Reading a nanobody interface on CcdA, edit by edit

The starting design was a nanobody (VHH) that sat against cytochrome C biogenesis protein CcdA using its three CDR loops and part of its framework. All structures and binding outcomes here were computed, and none was measured.

Target: MSQDFVLILVTASQKSEAEQIGQALVEEKLAACCNIVENISSIFHWKGKICREQECLLLIKSTRGNIDDIITRVKKLHSYEVPEIIALPIIAGSDDYLEWVKNEVC

Starting nanobody: QVQLQESGGGLVQAGGSLRLSCKASGITFSDYNVTWYRQAPGKERELVALIKTDGDTNTVDSVKGRFTISRDNVQNTVYLEMNNLKPEDTAVYYCNARDGHSGPSYWGQGTQVTVSS

In silico complex, binder last:
């Protein structure tokens, strides 16, 4: 059974920004793993216009108890004034992997 | 029309210093987080430093202690002070501004920095 494991999604402008964020989260044991998906297409409404941008997506694996600290840390490092940071529950996963995630974070 | 213009690049010997400037027109820089990126030939664009609207700054580990980002909101300009330059700092340096999560991204044309041994 998942013990409040979460997947946190963060978008970033460039791969190097995503790497800086991911590196910091793993080093500080706020996340067990950060995957970076390059070249996502973002379509959004901004100040009355439809905008299209290429971005990167971070997939951050951690536990529920680290969510607030992750949000704070990402905001400090992120080039966006209001970055996308959202958390989803991991409802299930392989026991070995989820145990590893629990052991690799604060 | 929004324009970002970098200047201050050039050829410098290793151990030397340069100050890059990024001057904006069409936007008020005090409303924007501003980032310096660099790109060496054959490499991907690399984050260097960020200054936030509240004045907080971040630099990447490879340049920490050597590069300092700052802003002068009266001149609508952001600076990158680069000290103790190394050959691996050779790149085109770009400034970038973005209004928020989903706002448009503004880029300058870049300024070349070349560090010789």
């Amino acid at each position: 059974m998942s013990q409040d494991f979460v997947l946190i999604l963060v978008t970033a402008s460039q791969k190097s920004e995503a790497e800086q964020i991911g590196q910091a989260l793993v080093e500080e044991k706020l996340a067990a793993c950060c995957n970076i998906v390059e070249n996502i297409s973002s379509i959004f409404h901004w100040k009355g216009k439809i905008c299209r941008e290429q971005e990167c997506l971070l997939l951050i694996k951690s536990t529920r108890g680290n969510i607030d600290d992750i949000i704070t840390r990402v905001k400090k490092l992120h080039s966006y004034e209001v970055p996308e940071i959202i958390a989803l529950p991991i409802i299930a996963g392989s026991d070995d992997y989820l145990e590893w995630v629990k052991n690799e974070v604060c | 029309q929004v324009q970002l213009q970098e200047s201050g690049g050039g050829l410098v010997q290793a151990g030397g210093s340069l100050r890059l400037s990024c001057k904006a027109s069409g936007i008020t820089f005090s409303d924007y987080n501003v980032t310096w990126y660099r790109q060496a030939p054959g490499k991907e664009r690399e984050l260097v430093a960020l200054i936030k609207t509240d004045g907080d700054t971040n630099t990447v580990d490879s340049v920490k202690g050597r590069f300092t980002i700052s802003r002068d909101n009266v001149q609508n300009t952001v600076y990158l002070e680069m000290n103790n330059l190394k050959p691996e700092d050779t790149a085109v340096y770009y400034c970038n501004a973005r209004d928020g999560h989903s706002g448009p991204s503004y880029w300058g044309q870049g300024t070349q920095v070349t560090v010789s041994s």

Numbering is sequential along each chain, without an antibody scheme. CDR1 and CDR2 met the target's K75–E81 stretch, where a helix runs into a loop. CDR3 lay against the target's W46, K47 and Y80, and the framework reached its Q14–Q20 region. Every edit below was made in the nanobody, starting from the best design so far.

1. The edits were L50→F in CDR2 and P104→S in CDR3, and the predicted hold on the target was about the same. The leucine had rested on target S79, while the larger phenylalanine also covered L77 and H78. The serine gave up the proline's contact with target W46, so gain and loss may have cancelled. Neither edit was kept.

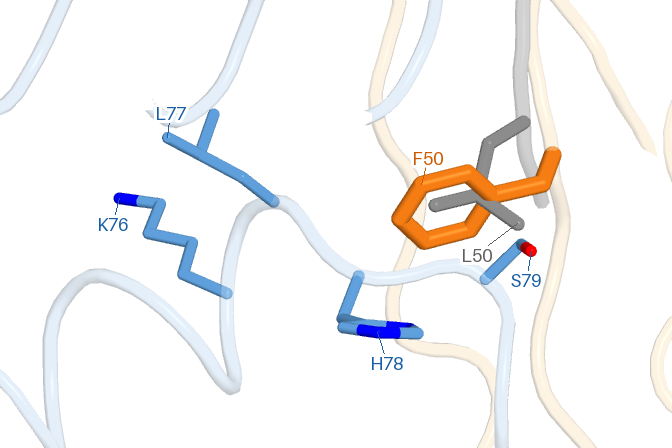
L50→F near target K76–S79, with the old side chain gray, the new one orange and target residues blue. These views use one predicted model apiece and draw its polar contacts as dashes; the text goes by what most predictions agree on, which may be fewer bonds.

2. When N58→D in CDR2 and P104→G were introduced, the modelled complex was about as tight as before. Position 58 traded a hydrogen bond to the backbone of target K76 for one to Q20, and the glycine only grazed target F44 and W46. The starting design stayed.

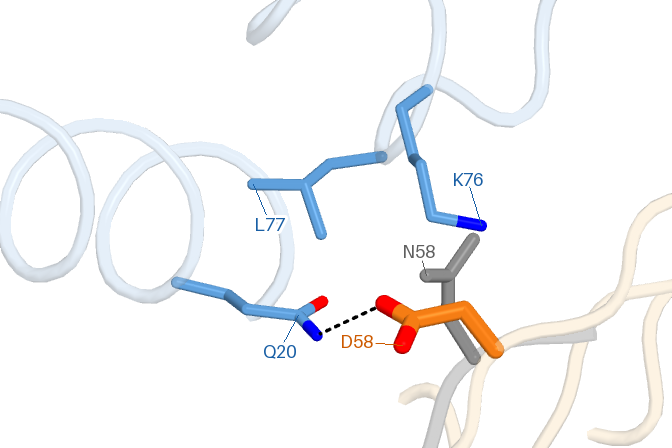
N58→D near target Q20, K76 and L77.

3. Judged against the starting design, L50→Y with T53→Y in CDR2 greatly diminished predicted binding. No reliable placement was found. Two bulky rings may have crowded the target loop where L50 had met S79 and T53 had hydrogen-bonded to E81. The pair was dropped.

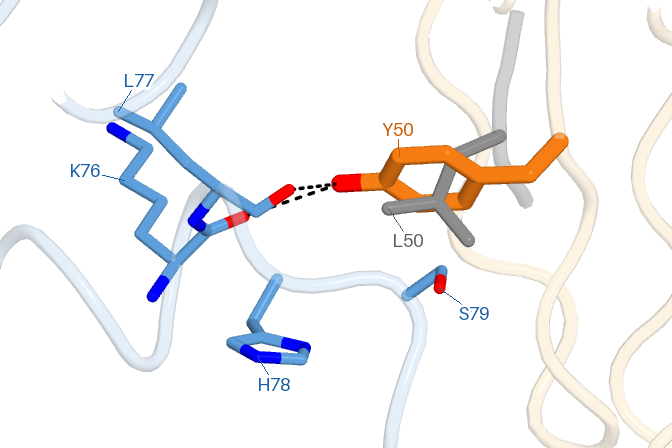
L50→Y near target K76–S79.

4. With K52→R, D56→F and N58→F in CDR2 and D99→E in CDR3, binding was expected to be poorer. The pose became uncertain, and the set was discarded. Phenylalanine side chains could not supply the salt bridge and hydrogen bond that D56 and N58 had made with target K76, although any of the edits could have contributed.

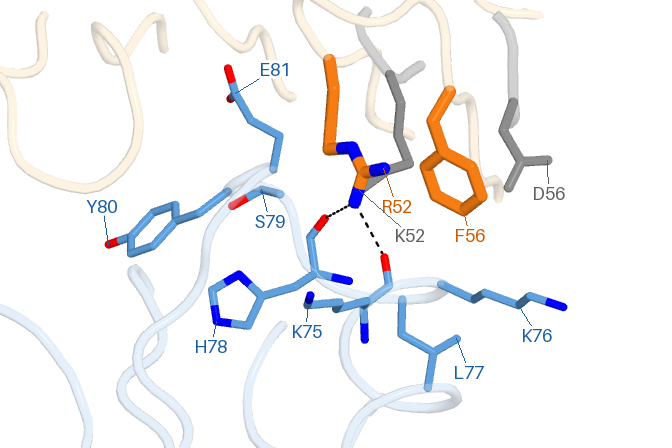
K52→R and D56→F near target K75–E81.

5. Introducing L50→F together with S102→H, G103→N and S105→Q in CDR3 increased predicted affinity. F50 again covered target L77–S79. Where serine and glycine had hardly reached the target, H102 lay against its F44 and hydrogen-bonded to E55, and N103 leaned on W46. Position 105 lost a backbone hydrogen bond to target E53. Fuller coverage of the aromatic patch plausibly helped, but the credit belonged to the group, which was carried forward.

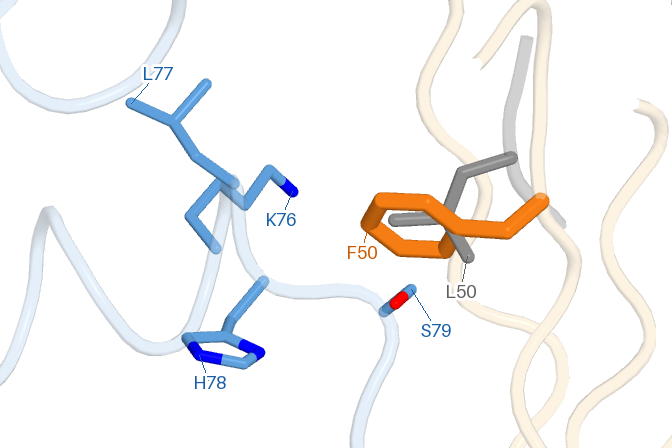
L50→F beside target K76–S79.

6. The edits were F50→Y and N58→D, and the predicted hold was far looser. No dependable pose emerged, and both were dropped. N58 had by now been only lightly engaged, whereas F50 had fitted against target L77–S79, where an added hydroxyl may have lacked room or a partner.

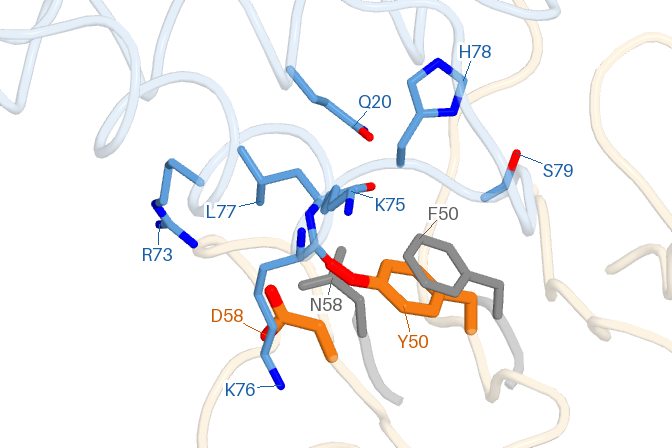
F50→Y and N58→D near target Q20, R73 and K75–S79.

7. When D31→Y in CDR1, F50→P, R98→I in CDR3 and D99→E were introduced, the predicted complex was much weaker. It could not be placed reliably, and the set was rejected. D31 had made no lasting contact, but F50 had covered target L77–S79, R98 had rested on Y80, and D99 had bonded to W46 and K47. No single cause could be separated out.

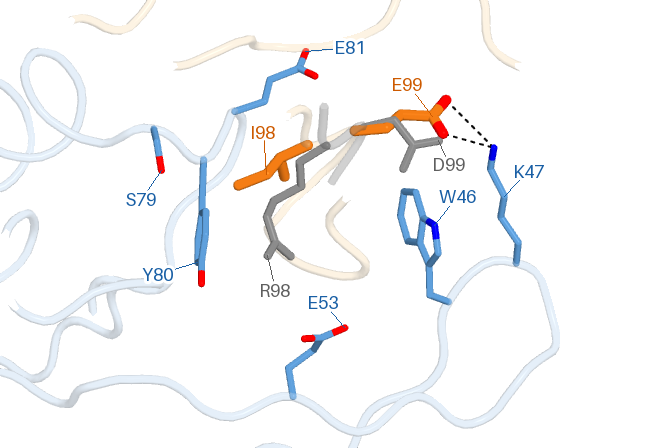
R98→I and D99→E near target W46, K47, E53 and S79–E81.

8. Against the best design so far, D99→L with P104→D sharply diminished predicted binding. No trustworthy pose remained, and neither was kept. Leucine could not replace the aspartate's hydrogen bond to target W46 or its salt bridge with K47. The new aspartate also put a charge where proline had met target W46 and C51, near the acidic E53.

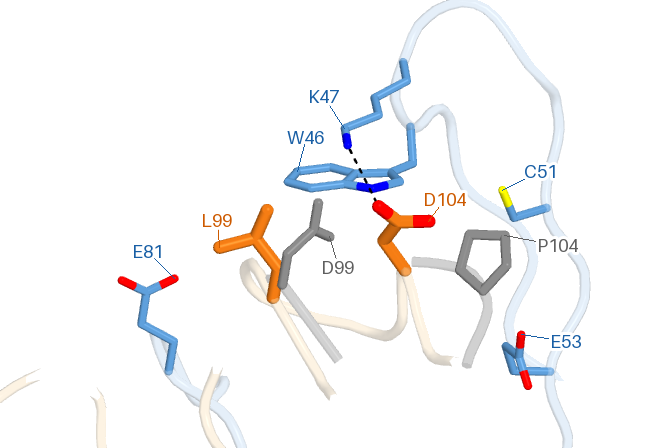
P104→D and D99→L near target W46, K47, C51, E53 and E81.

9. With N33→Y and T35→D in CDR1, T59→A in CDR2 and N103→E, binding was expected to be comparable. The nanobody shifted. Y33 still touched target E81 but lacked the asparagine's hydrogen bond to the S79 backbone, D35 found no steady partner, and E103 left W46. New hydrogen bonds, including one from the A59 backbone to target Q20, may have compensated. The set was not adopted.

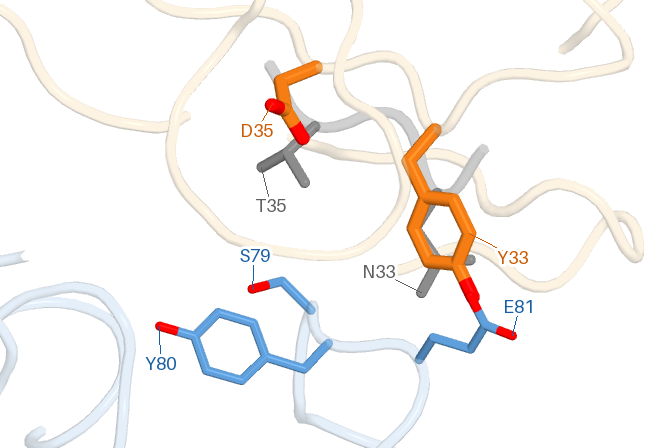
N33→Y and T35→D near target S79–E81.

10. Introducing N58→D alone decreased predicted affinity. Both side chains only brushed target K76 and L77, and hydrogen bonds appeared elsewhere, so the contacts did not explain the decline. N58 stayed. The drop was smaller than in candidate 6, suggesting that Y50 had added to that loss.

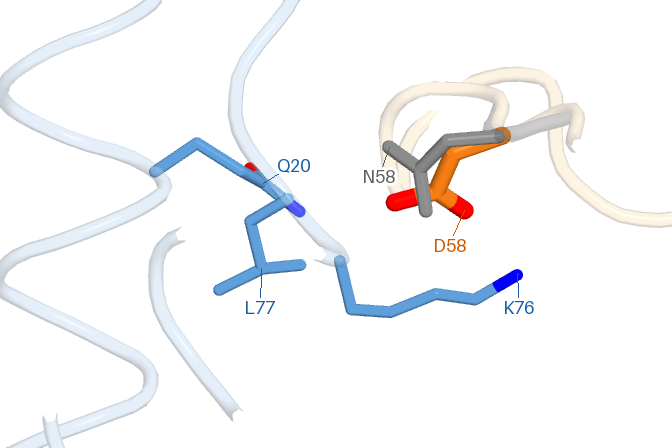
N58→D beside target Q20, K76 and L77.

11. The edits were N33→R and F50→T, and the predicted hold was much looser. The placement became unreliable, and both were discarded. Threonine was probably too small to cover target L77–S79 as the ring had, and the long arginine may not have reproduced N33's hydrogen bond to the S79 backbone.

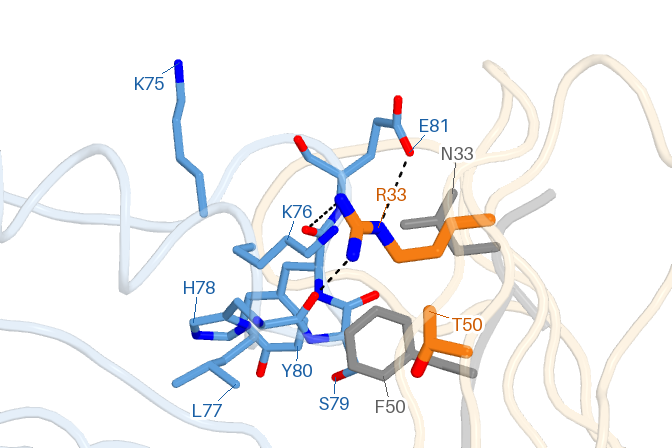
N33→R and F50→T near target K75–E81.

12. When R98→K and H101→S were introduced in CDR3, the predicted complex was tighter. Lysine rested on target Y80 as arginine had. Serine kept the histidine's contact with target V82 and added a hydrogen bond to its backbone, while the neighboring G100 gained one to E81. Smaller side chains may have let the loop settle closer. Both edits were carried forward.

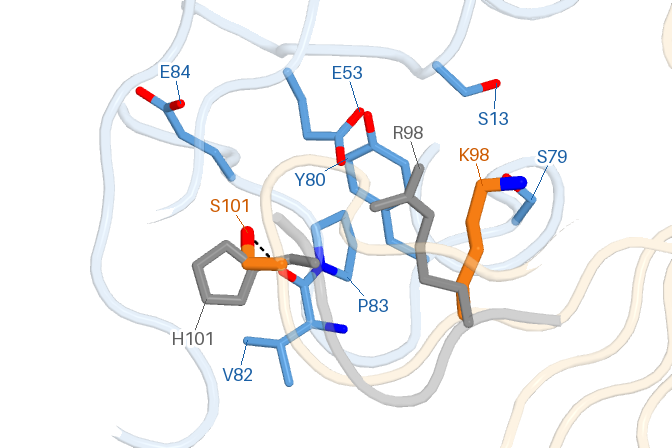
H101→S and R98→K near target S13, E53, S79, Y80 and V82–E84.

13. Judged against the best design so far, H102→S greatly diminished predicted binding. Histidine had touched target F44, E55 and E84 and hydrogen-bonded to E55, whereas serine kept only the F44 contact. A ring that both fills space and donates a hydrogen bond seemed to suit this mixed aromatic and acidic site. H102 was retained.

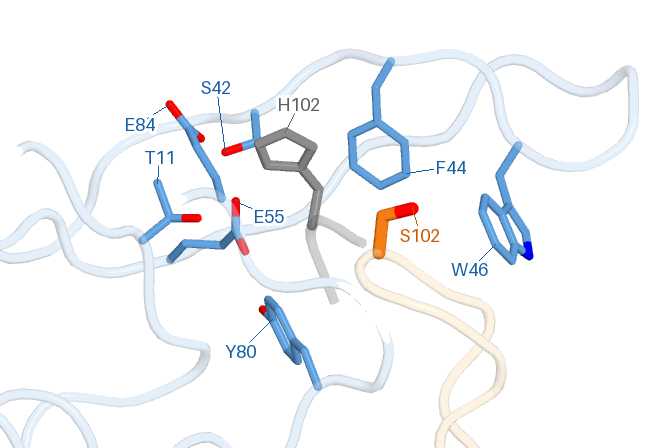
H102→S near target T11, S42, F44, W46, E55, Y80 and E84.

14. With F50→I and G100→M, binding was expected to be far poorer. No credible pose was found, and both were dropped. The backbone of G100 had hydrogen-bonded to target E81 and V82, a close approach that a large side chain could obstruct. Isoleucine also lacked the flat face that F50 had laid on target L77–S79.

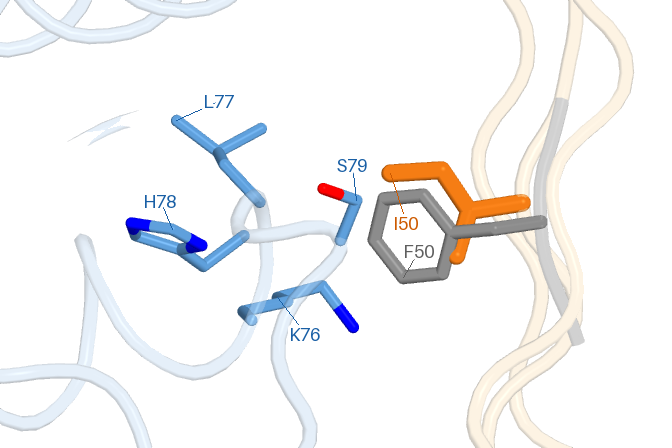
F50→I near target K76–S79.

15. Introducing P104→A increased predicted affinity. Alanine touched target F44 and W46 just as proline had, but next door N103 gained hydrogen bonds to target S13 and Y80, and Y106 met K47. Removing proline's rigid ring probably let the loop adjust while keeping a small nonpolar contact. The edit was carried forward.

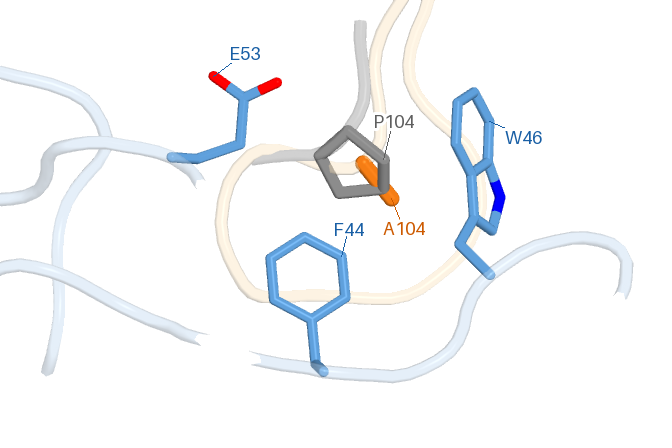
P104→A near target F44, W46 and E53.

16. The edits were D99→E, S101→H, N103→R and A104→P, and the predicted hold was far looser. Though still acidic, E99 lost the bonds to target W46 and scarcely reached K47. R103 gave up the asparagine's hydrogen bonds to target S13, Q54 and Y80, and P104 had no steady contact. H101 touched more of the target's Y80–E84 loop, apparently without making up the difference. None was kept.

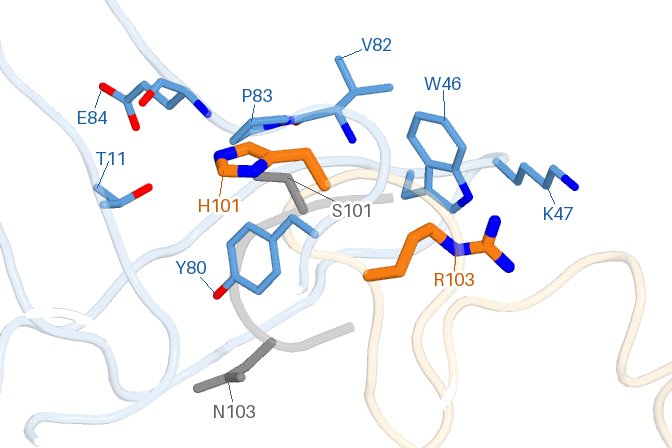
N103→R and S101→H near target T11, W46, K47, Y80 and V82–E84, with the old binder laid onto the new pose.

17. When V34→T in CDR1 and A104→S were introduced, the predicted complex was much weaker. Position 34 had no lasting target contact either way, and serine kept target W46 but lost F44. These small changes did not fully explain the drop, especially as S104 had appeared in the neutral candidate 1. A polar group at the normally inward-facing position 34 may have unsettled the nanobody. Both were rejected.

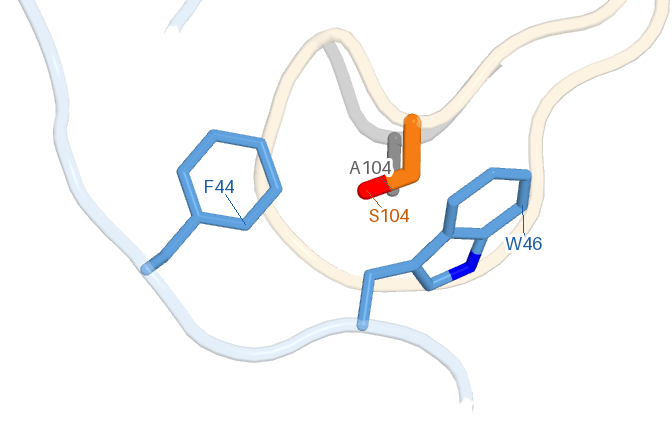
A104→S near target F44 and W46.

18. Against the best design so far, now carrying A104, H102→S again greatly diminished predicted binding. This time no reliable pose remained, which supported the inference that the histidine anchored CDR3 among target F44, E55 and E84. The edit was discarded.

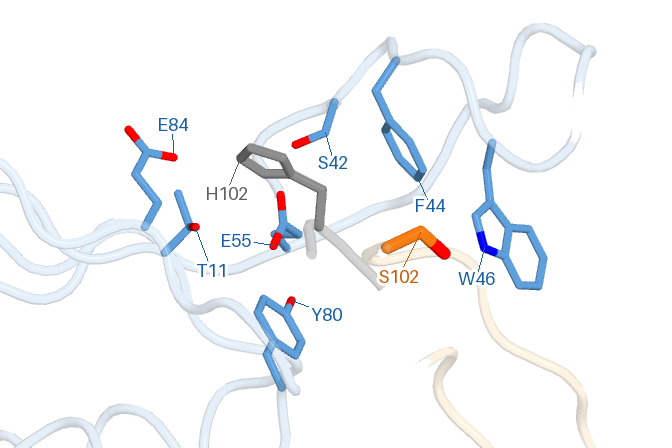
H102→S near target T11, S42, F44, W46, E55, Y80 and E84, with the variant laid onto the earlier design's pose.

The best design overall was candidate 15, predicted to bind far better than the start, with a confidently modelled interface. It carried L50→F, R98→K, H101→S, S102→H, G103→N, P104→A and S105→Q.

Final nanobody: QVQLQESGGGLVQAGGSLRLSCKASGITFSDYNVTWYRQAPGKERELVAFIKTDGDTNTVDSVKGRFTISRDNVQNTVYLEMNNLKPEDTAVYYCNAKDGSHNAQYWGQGTQVTVSS

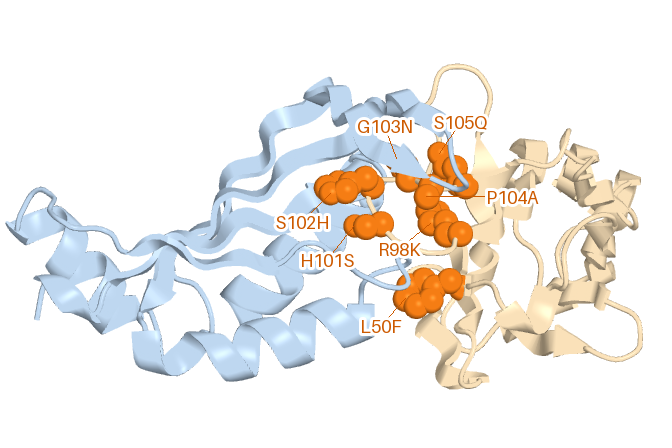
The whole final complex, with the target pale blue, the binder pale orange and side chains that differ from the start as orange spheres.

For this target, the predictions favored a closely fitted CDR3. The clearest evidence, from single edits, was for histidine at 102, against target F44, E55 and E84, and for alanine over proline at 104, against F44 and W46. Support for the other contacts came from grouped edits. These favored a short acid at 99 for target W46 and K47, glycine and serine at 100 and 101 along E81 and V82, lysine at 98 on Y80, and a compact hydrogen-bonding amide at 103. In CDR2, they favored phenylalanine at 50 over target L77–S79.

The predictions argued against serine at 102 and aspartate at 58. With less certainty, they also discouraged tyrosine or smaller replacements for F50, a longer or nonpolar side chain at 99, and bulk at 100.